# Designing an antibody Fv against a bacterial DUF1059 domain-containing protein

This site on a bacterial DUF1059 domain-containing protein mixes chemistries in a small space. Acidic side chains sit beside hydrophobic ones on a helix, and the neighboring loops offer histidines and exposed backbone groups. A binder has to cover the nonpolar surface while finding partners for the polar groups it buries. All structures here are models, and the effects on binding are computed estimates that no experiment has tested.

Target sequence: MKQNELGLKNGKWLIANCGNYPSESNCKVVLMAPDNQREDLLDAVVDHAVKCHGHANNRELRNEISKMLETMIVS

Starting Fv: VH: QVQLQQSDAELVKPGASVKISCKASGYTSPILFIHWVKQKPEQGLEWIGYILISSGSTKYNEKFKGKATLTADKSSSTAYMQLNSLTSEDSAVYFCKMDYPHYWGQGTTLTVSS VL: DIVMTQSQKFMSTSLGNRVSVTCKASQNIRYNVAWFQQKPGQSPKTLIYSASRRASGVPDRFTGSGSGTDFTLTINNVQSEDLAEYFCQQQYTDPLTFGGGTKLEIK

Folding the sequences together gives this model.
């Protein structure tokens, strides 16, 4: 599926891809948002990590997730 | 295979210090929290604190500040807990645990004997 | 600190029965509870996290339920190997406190 078939806004996007990391559940969830919604994306990814993987809910988890976000340009 | 291997049991005198190790293997995630838990015979479990291996960042249960010091060696994925000024109240089994994936170390028995 | 109360210290049951272990939090902790099994002489083993999710390798006869303040670990079709102590732990805020434990005996 091409990016424009998803209706994604042109510009910079942030991506969290669980598929890049080993997990007990072999998680393939991908979360993404435009760059100007970084904090909304982080909230969603932290909630996923805590609820679906059982990570401790703390500021250090959020900080590490923030460093792991990937960038994609939609054009 | 994810595994947490703890150092051997310790028999020490009051006033000494001890350093317990916890080596993680088989795990490749950049996010590795190691928690430490105390269990005395016939008593419950107490959370001591955690360390994030990658940064060395720590959080302590207030009860254990000054008693426990958590450190890590990122290159070997090993966490350490040093216990200072030991008394008989510190005699317990100490466990390390990952918050994710869900694995516990085998435990390290500490006996403080006069 | 959040107090986790397991009101039953001991429970006794027979093979094949259903048993429920309860845990009550002193404040709303949403789904942020884990359940651990500790067999005599062994380290704890994670059974349930996030109130109802089974850890890898845990038989489906172990189920977790509840939210807010009241949580239950249910063991269906109890087996002889379920002889253990069961602990809840809140994972909502530091310090991460445990319940006092419930020892399950099998007659």
């Amino acid at each position: 599926m091409k990016q424009n078939e998803l209706g994604l806004k042109n510009g910079k996007w942030l991506i969290a891809n669980c598929g890049n990391y080993p997990s007990e559940s072999n998680c393939k969830v991908v979360l993404m948002a435009p760059d100007n919604q970084r904090e909304d994306l982080l909230d969603a990814v932290v909630d996923h990590a805590v609820k679906c993987h059982g990570h401790a809910n703390n500021r250090e988890l959020r900080n590490e997730i923030s460093k792991m976000l990937e960038t994609m340009i939609v054009s | 295979q994810v595994q947490l291997q703890q150092s051997d049991a310790e028999l020490v005198k009051p006033g000494a210090s001890v350093k317990i190790s916890c080596k993680a293997s088989g795990y490749t995630s950049p996010i590795l929290f190691i928690h430490w838990v105390k269990q005395k015979p016939e008593q419950g479990l107490e959370w001591i604190g955690y360390i994030l291996i990658s940064s060395g960042s720590t959080k302590y249960n207030e009860k254990f500040k000054g008693k426990a010091t958590l450190t890590a060696d990122k290159s070997s994925s090993t966490a350490y807990m040093q216990l200072n000024s030991l008394t008989s109240e510190d005699s317990a089994v100490y466990f390390c645990k990952m918050d994710y994936p869900h694995y516990w170390g085998q435990g390290t028995t500490l006996t403080v004997s006069s | 600190d959040i107090v986790m109360t397991q009101s039953q210290k001991f429970m006794s049951t027979s093979l094949g029965n259903r048993v429920s272990v309860t845990c009550k939090a002193s404040q709303n902790i949403r789904y942020n509870v884990a359940w651990f099994q500790q067999k005599p002489g062994q380290s704890p083993k994670t059974l349930i996290y996030s109130a109802s999710r089974r850890a890898s390798g845990v038989p489906d006869r172990f189920t977790g339920s509840g939210s807010g303040t009241d949580f239950t670990l249910t063991i269906n079709n109890v087996q002889s190997e379920d002889l253990a102590e069961y602990f809840c732990q809140q994972q909502y805020t530091d310090p991460l406190t445990f319940g006092g434990g419930t020892k399950l005996e099998i007659k």

Binder residues carry the prefix H: (heavy chain) or L: (light chain), and target residues have no prefix. Numbering is sequential along each chain and follows no antibody scheme. Each variant is made from the running best and compared with it, beginning with the starting Fv.

## 1. L:Y31M

L:Y31M is predicted to weaken binding. The tyrosine in CDR-L1 lies against K51 and hydrogen-bonds to D47, whereas methionine makes no lasting contact with the target. A flat ring probably supports the aliphatic part of the lysine better than a flexible chain does. The tyrosine stays.

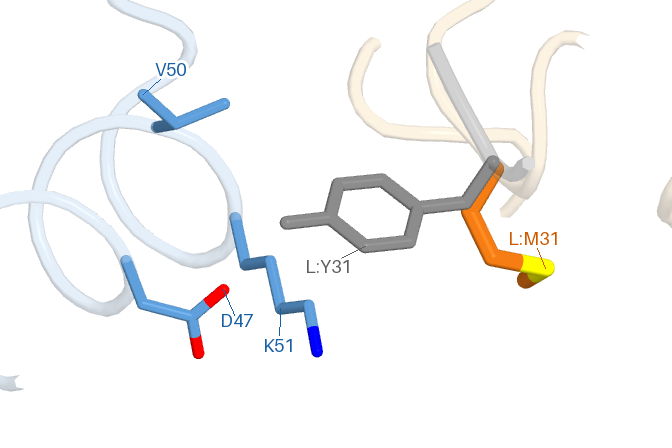
L:Y31M near D47, V50 and K51, with the old side chain in gray, the new one in orange and target residues in blue. Each close-up shows one of several predicted models, with close polar atoms joined by dashes; the text follows the consensus of the predictions, so the two can differ.

## 2. H:Y100D

With H:Y100D, predicted binding is stronger. In CDR-H3, aspartate keeps the tyrosine's hydrogen bonds to H53 and the E24 backbone, but gives up packing against E24 and H55 and brings a negative charge near E24. These contacts alone do not explain the gain.

The benefit may come from the surroundings. H:D99 trades its hydrogen bond to the A56 backbone for one to H55, and H:H102 and the backbone of L:S56 gain hydrogen bonds to E24. This variant becomes the running best.

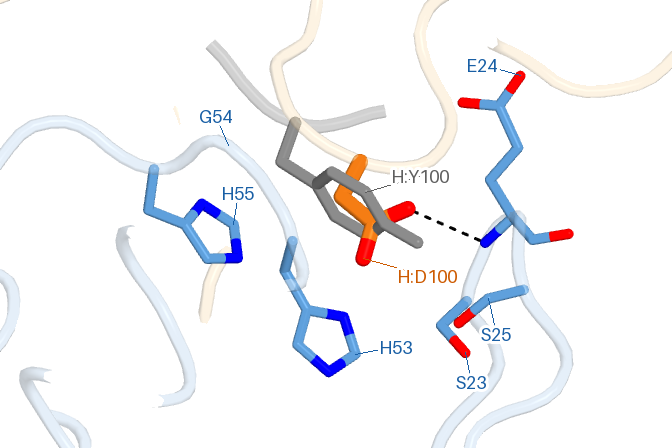
H:Y100D with target residues S23, E24, S25, H53, G54 and H55.

## 3. H:F33L

H:F33L underperforms in silico. The CDR-H1 phenylalanine rests against E60 and L61, while leucine only grazes N58. Hydrogen bonds shift elsewhere too, and those from H:Y50 to E60, H:D99 to H55 and H:H102 to E24 are lost. Leucine is hydrophobic but apparently lacks the reach and broad face needed to cover this part of the helix, and it is not kept.

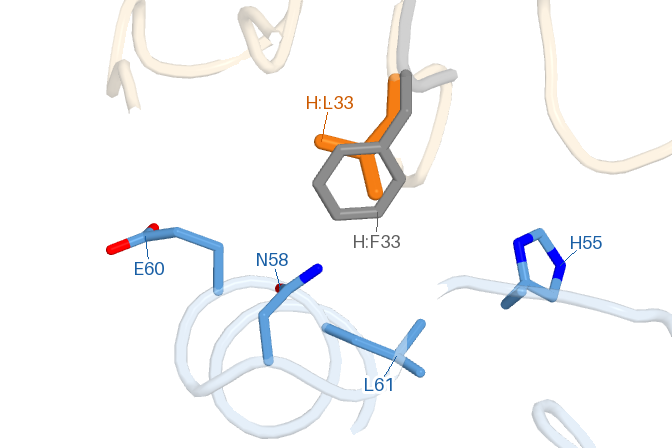
H:F33L beside H55, N58, E60 and L61 of the target.

## 4. H:S55D and L:Y31S

Together, H:S55D and L:Y31S are predicted to impair binding. In CDR-H2, a serine that hardly reaches E64 becomes an aspartate that forms a salt bridge with K67 but also sits near the negative charge of E64. In CDR-L1, serine loses the tyrosine's contact with K51.

The loss of the ring echoes variant 1, although charge repulsion could also contribute and the two effects cannot be separated. Both changes are dropped.

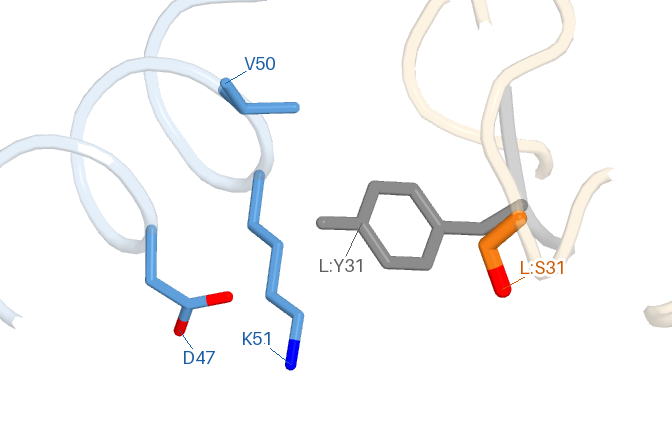
L:Y31S with target residues D47, V50 and K51.

## 5. H:Y27R and H:S54R

Combining H:Y27R with H:S54R leaves predicted binding about the same. The CDR-H1 arginine preserves the tyrosine's contact with P22 and adds a hydrogen bond to the N20 backbone. The CDR-H2 arginine loses the serine's hydrogen bond to E64 and finds no stable partner, despite the acidic surface nearby. A gain and a loss may cancel, or both may be minor. The running best is unchanged.

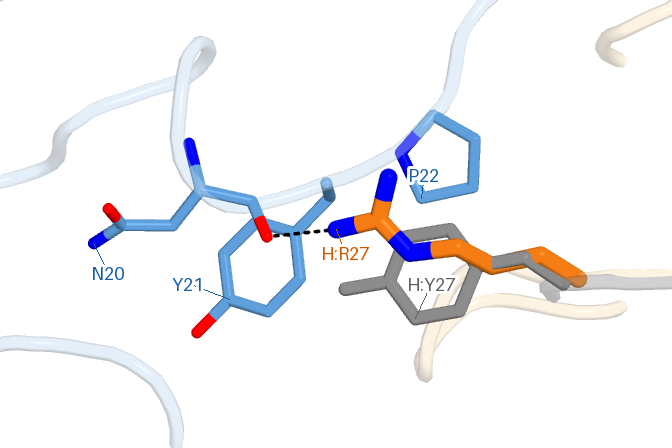
H:Y27R next to N20, Y21 and P22 of the target.

## 6. H:T28I

H:T28I makes no appreciable difference in silico. Threonine and isoleucine both just brush P22 from CDR-H1. With so little target surface in reach, the extra hydrophobicity probably has nothing to bury itself against. Threonine is retained.

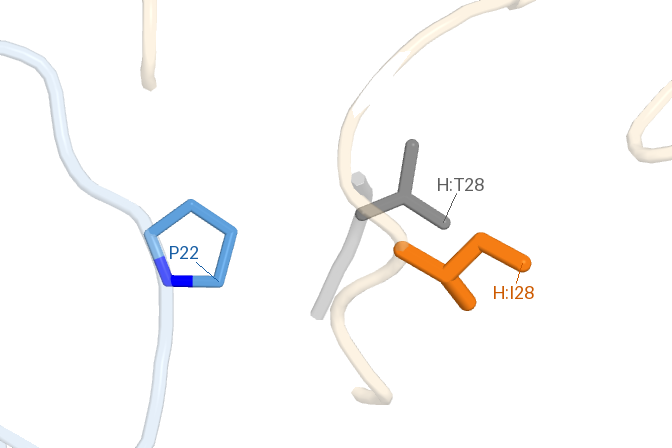
H:T28I and target residue P22.

## 7. H:L52S

The H:L52S variant is about as likely to bind as the running best, by the model. The CDR-H2 leucine lies against E64, and serine replaces that packing with a hydrogen bond. H:S55 also bonds to E64, but H:Y50 loses its bond to E60, and H:I31 leaves H55 and L61 for I65.

A glutamate offers both methylene groups and a carboxylate, which may be why nonpolar and polar partners do equally well here. The change is not carried forward.

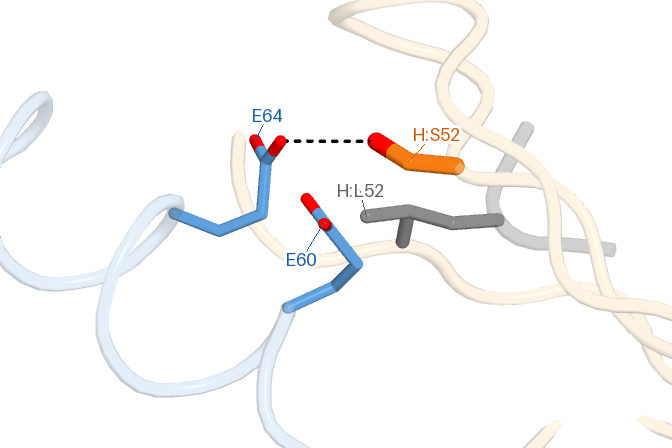
H:L52S facing target residues E60 and E64.

## 8. H:D99T

Predicted binding holds roughly level with H:D99T. The CDR-H3 aspartate touches H55 and hydrogen-bonds to it. Threonine loses the bond but fits against both G54 and H55, while H:P101 gains contact with S23 and H:H102 loses a hydrogen bond to E24. The negative charge seems dispensable when a similarly compact residue takes its place. Aspartate remains in the running best.

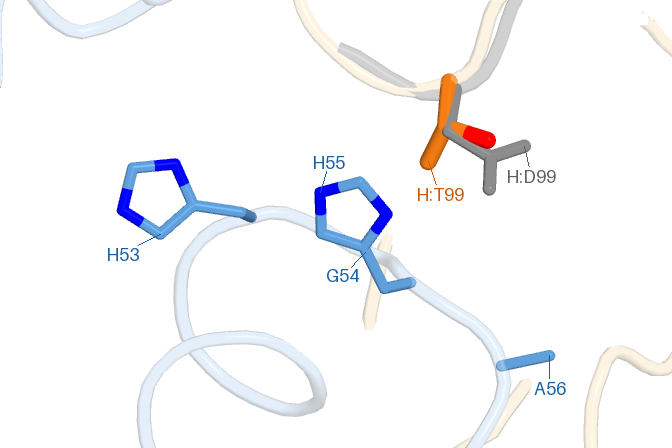
H:D99T alongside H53, G54, H55 and A56 of the target.

## 9. H:F33H

H:F33H is less likely to bind, by the model. Histidine makes only glancing contact with H55, N58 and L61, in place of the phenylalanine's packing against E60 and L61. As with leucine, the hydrogen bonds from H:D99 to H55 and from H:H102 to E24 disappear.

Taken together, the two replacements suggest that neither hydrophobicity nor aromaticity is enough alone, and that the larger nonpolar ring is what fits. Phenylalanine stays.

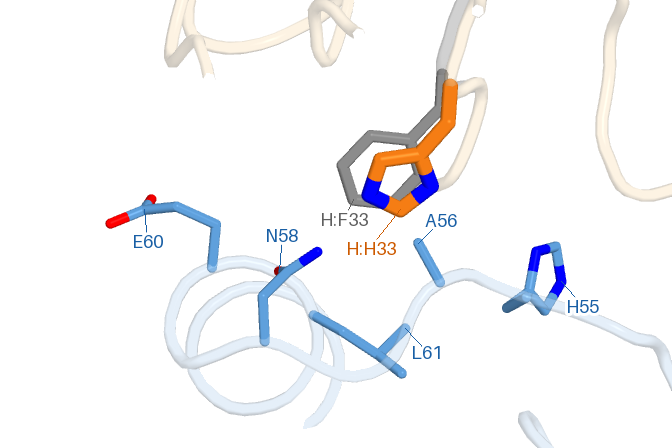
H:F33H with target residues H55, A56, N58, E60 and L61.

## 10. H:Y27F and H:I31R

Predicted binding is weaker with H:Y27F and H:I31R, both in CDR-H1. Phenylalanine contacts P22 just as tyrosine does. Arginine keeps the isoleucine's contacts with L61 and M68 but loses H55, and it forms no salt bridge with nearby E64.

An unpaired charge on a hydrophobic patch is the more plausible cause, though neither change is tested alone. The pair is set aside.

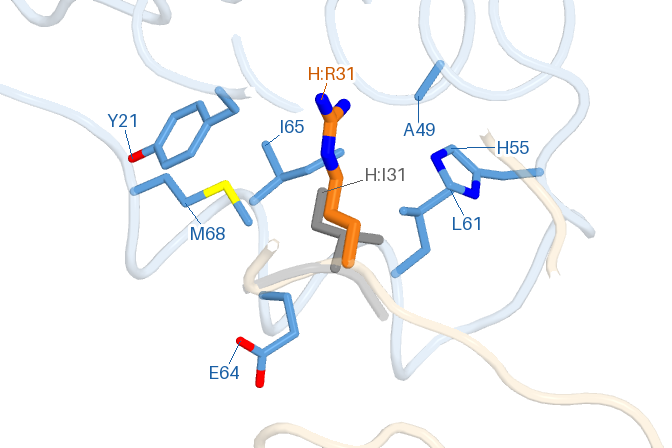
H:I31R among target residues Y21, A49, H55, L61, E64, I65 and M68.

## 11. H:P101L

H:P101L is predicted to impair binding. Leucine retains the proline's contact with E24 and also reaches S23. However, its CDR-H3 neighbor H:D100 loses both its contact with S23 and its hydrogen bond to the E24 backbone. Proline restricts the backbone, and it may hold the loop in the shape that positions this neighbor. It is retained.

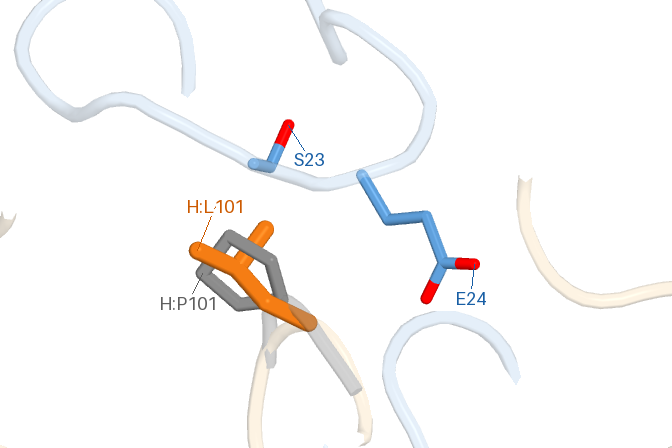
H:P101L beside S23 and E24 of the target.

## 12. L:N32V and L:Q91R

The variant carrying L:N32V and L:Q91R outperforms the running best in silico. In CDR-L1, asparagine scarcely meets V50, whereas valine makes a nonpolar contact with it. In CDR-L3, glutamine only skims G54 and A56. Arginine hydrogen-bonds to the G54 backbone, lies against A56 and forms a backbone-to-backbone hydrogen bond with N57.

H:D99 also regains its bond to the A56 backbone, while H:Y50 loses its bonds to N58 and E60. Turning two marginal positions into real contacts probably outweighs those losses, but the share of each change is unknown. Both enter the running best.

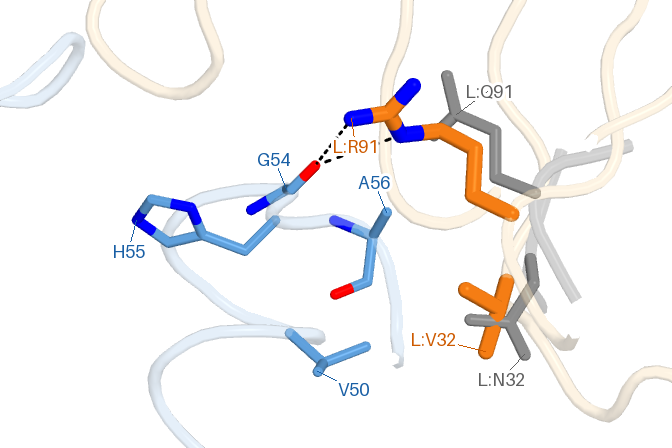
L:Q91R and L:N32V with target residues V50, G54, H55 and A56.

## 13. H:D100Y and L:Y31H

H:D100Y paired with L:Y31H leaves predicted binding essentially unchanged. The restored CDR-H3 tyrosine makes the same contacts as aspartate without putting a negative charge near E24, though L:S56 loses its backbone hydrogen bond to that residue. In CDR-L1, histidine stays against K51 but loses the contact with V50 and the hydrogen bond to D47.

The advantage of aspartate in variant 2 may depend on its surroundings, or the two changes may offset each other. Neither is adopted.

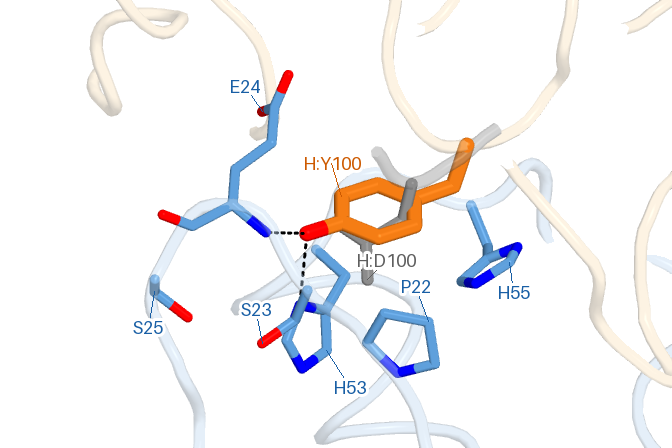
H:D100Y near P22, S23, E24, S25, H53 and H55 of the target.

## 14. L:Y31F

On its own, L:Y31F has little effect on predicted binding. Phenylalanine lacks the hydroxyl that bonds to D47, but it still covers V50 and K51. Set beside the methionine, serine and histidine variants, this suggests that the ring matters more than the hydrogen bond. The running best keeps its tyrosine.

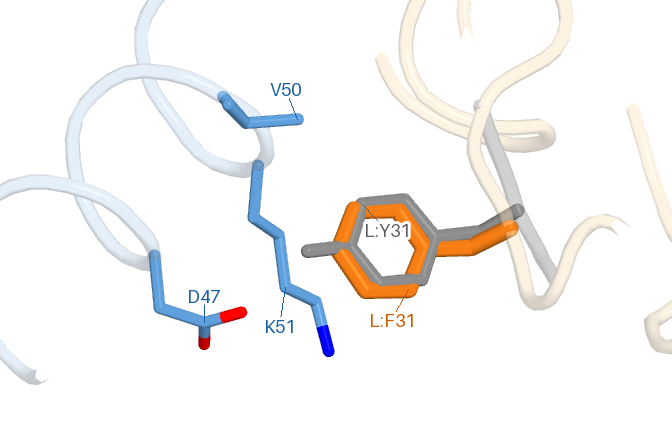
L:Y31F with target residues D47, V50 and K51.

## 15. H:I31L

H:I31L is predicted to strengthen binding. Leucine keeps the isoleucine's contacts with H55, L61, E64 and M68 and extends to I65. In CDR-H3, H:D100 loses contact with H55 and H:P101 with S23. Leucine branches farther from the backbone than isoleucine, which probably lets it fill the hydrophobic patch more completely without adding size or charge. The change joins the running best.

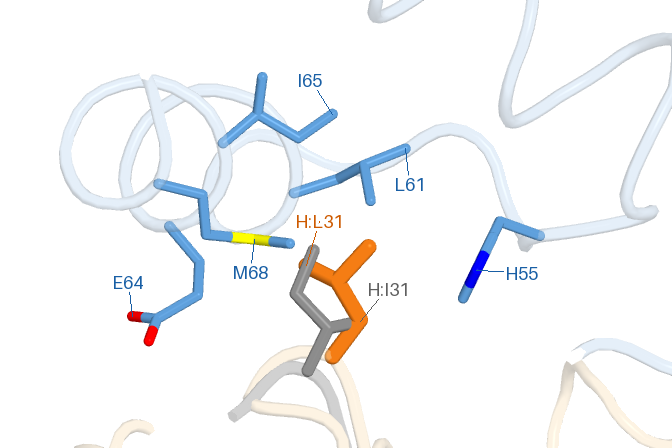
H:I31L against H55, L61, E64, I65 and M68 of the target.

## 16. H:D99W

With H:D99W, predicted binding is much weaker. Tryptophan touches H55 and A56 but loses the aspartate's hydrogen bonds to H55 and the A56 backbone. The disruption spreads: H:H102 loses its bond to the H53 backbone and its contact with G54, and L:Y31 comes away from V50.

Because threonine is tolerated here, the loss of charge is unlikely to be the main cause. The bulky indole probably pushes CDR-H3 out of register with the target loop. The change is discarded.

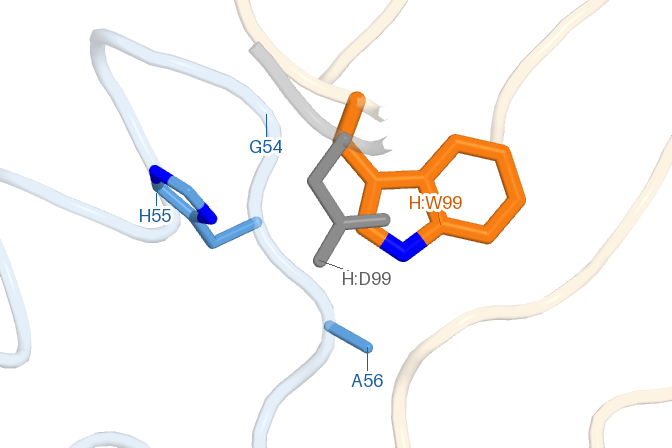
H:D99W next to G54, H55 and A56 of the target.

## The resulting design

The best design overall is variant 15, which carries H:I31L, H:Y100D, L:N32V and L:Q91R. Its predicted binding is much stronger than that of the starting Fv, and the modeled interface is of moderate confidence.

Final Fv: VH: QVQLQQSDAELVKPGASVKISCKASGYTSPLLFIHWVKQKPEQGLEWIGYILISSGSTKYNEKFKGKATLTADKSSSTAYMQLNSLTSEDSAVYFCKMDDPHYWGQGTTLTVSS VL: DIVMTQSQKFMSTSLGNRVSVTCKASQNIRYVVAWFQQKPGQSPKTLIYSASRRASGVPDRFTGSGSGTDFTLTINNVQSEDLAEYFCQQRYTDPLTFGGGTKLEIK

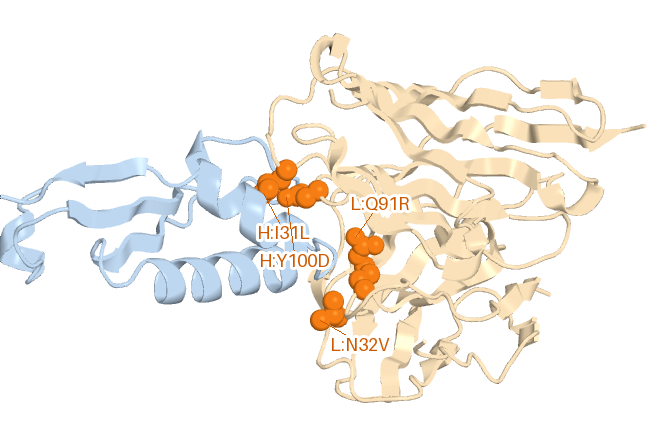
The whole final complex, with the target in pale blue, the binder in pale orange and side chains that differ from the start as orange spheres.

## What this target wants from a binder

On the helix running from E60 to M68, the predictions favor well-fitted nonpolar side chains: H:L31 across L61, I65 and M68, and the ring of H:F33 against E60 and L61. On the other helix, they favor an aromatic residue at L:31 over V50 and K51, with or without a hydroxyl.

Along the target's loops, the modeled interface relies heavily on hydrogen bonds to backbone groups, including those from H:D100, H:H102, L:Y49 and L:R91. The predictions favor a compact residue at H:99, proline at H:101, and L:R91 together with L:V32. Aspartate is favored at H:100, although its advantage may depend on context. H:28 and H:52 tolerate the replacements tried.

The models argue against bulk at H:99, smaller side chains at H:33 and removal of the ring at L:31. They also give little reason to add charge near E64, since none of the variants that do so improves predicted binding.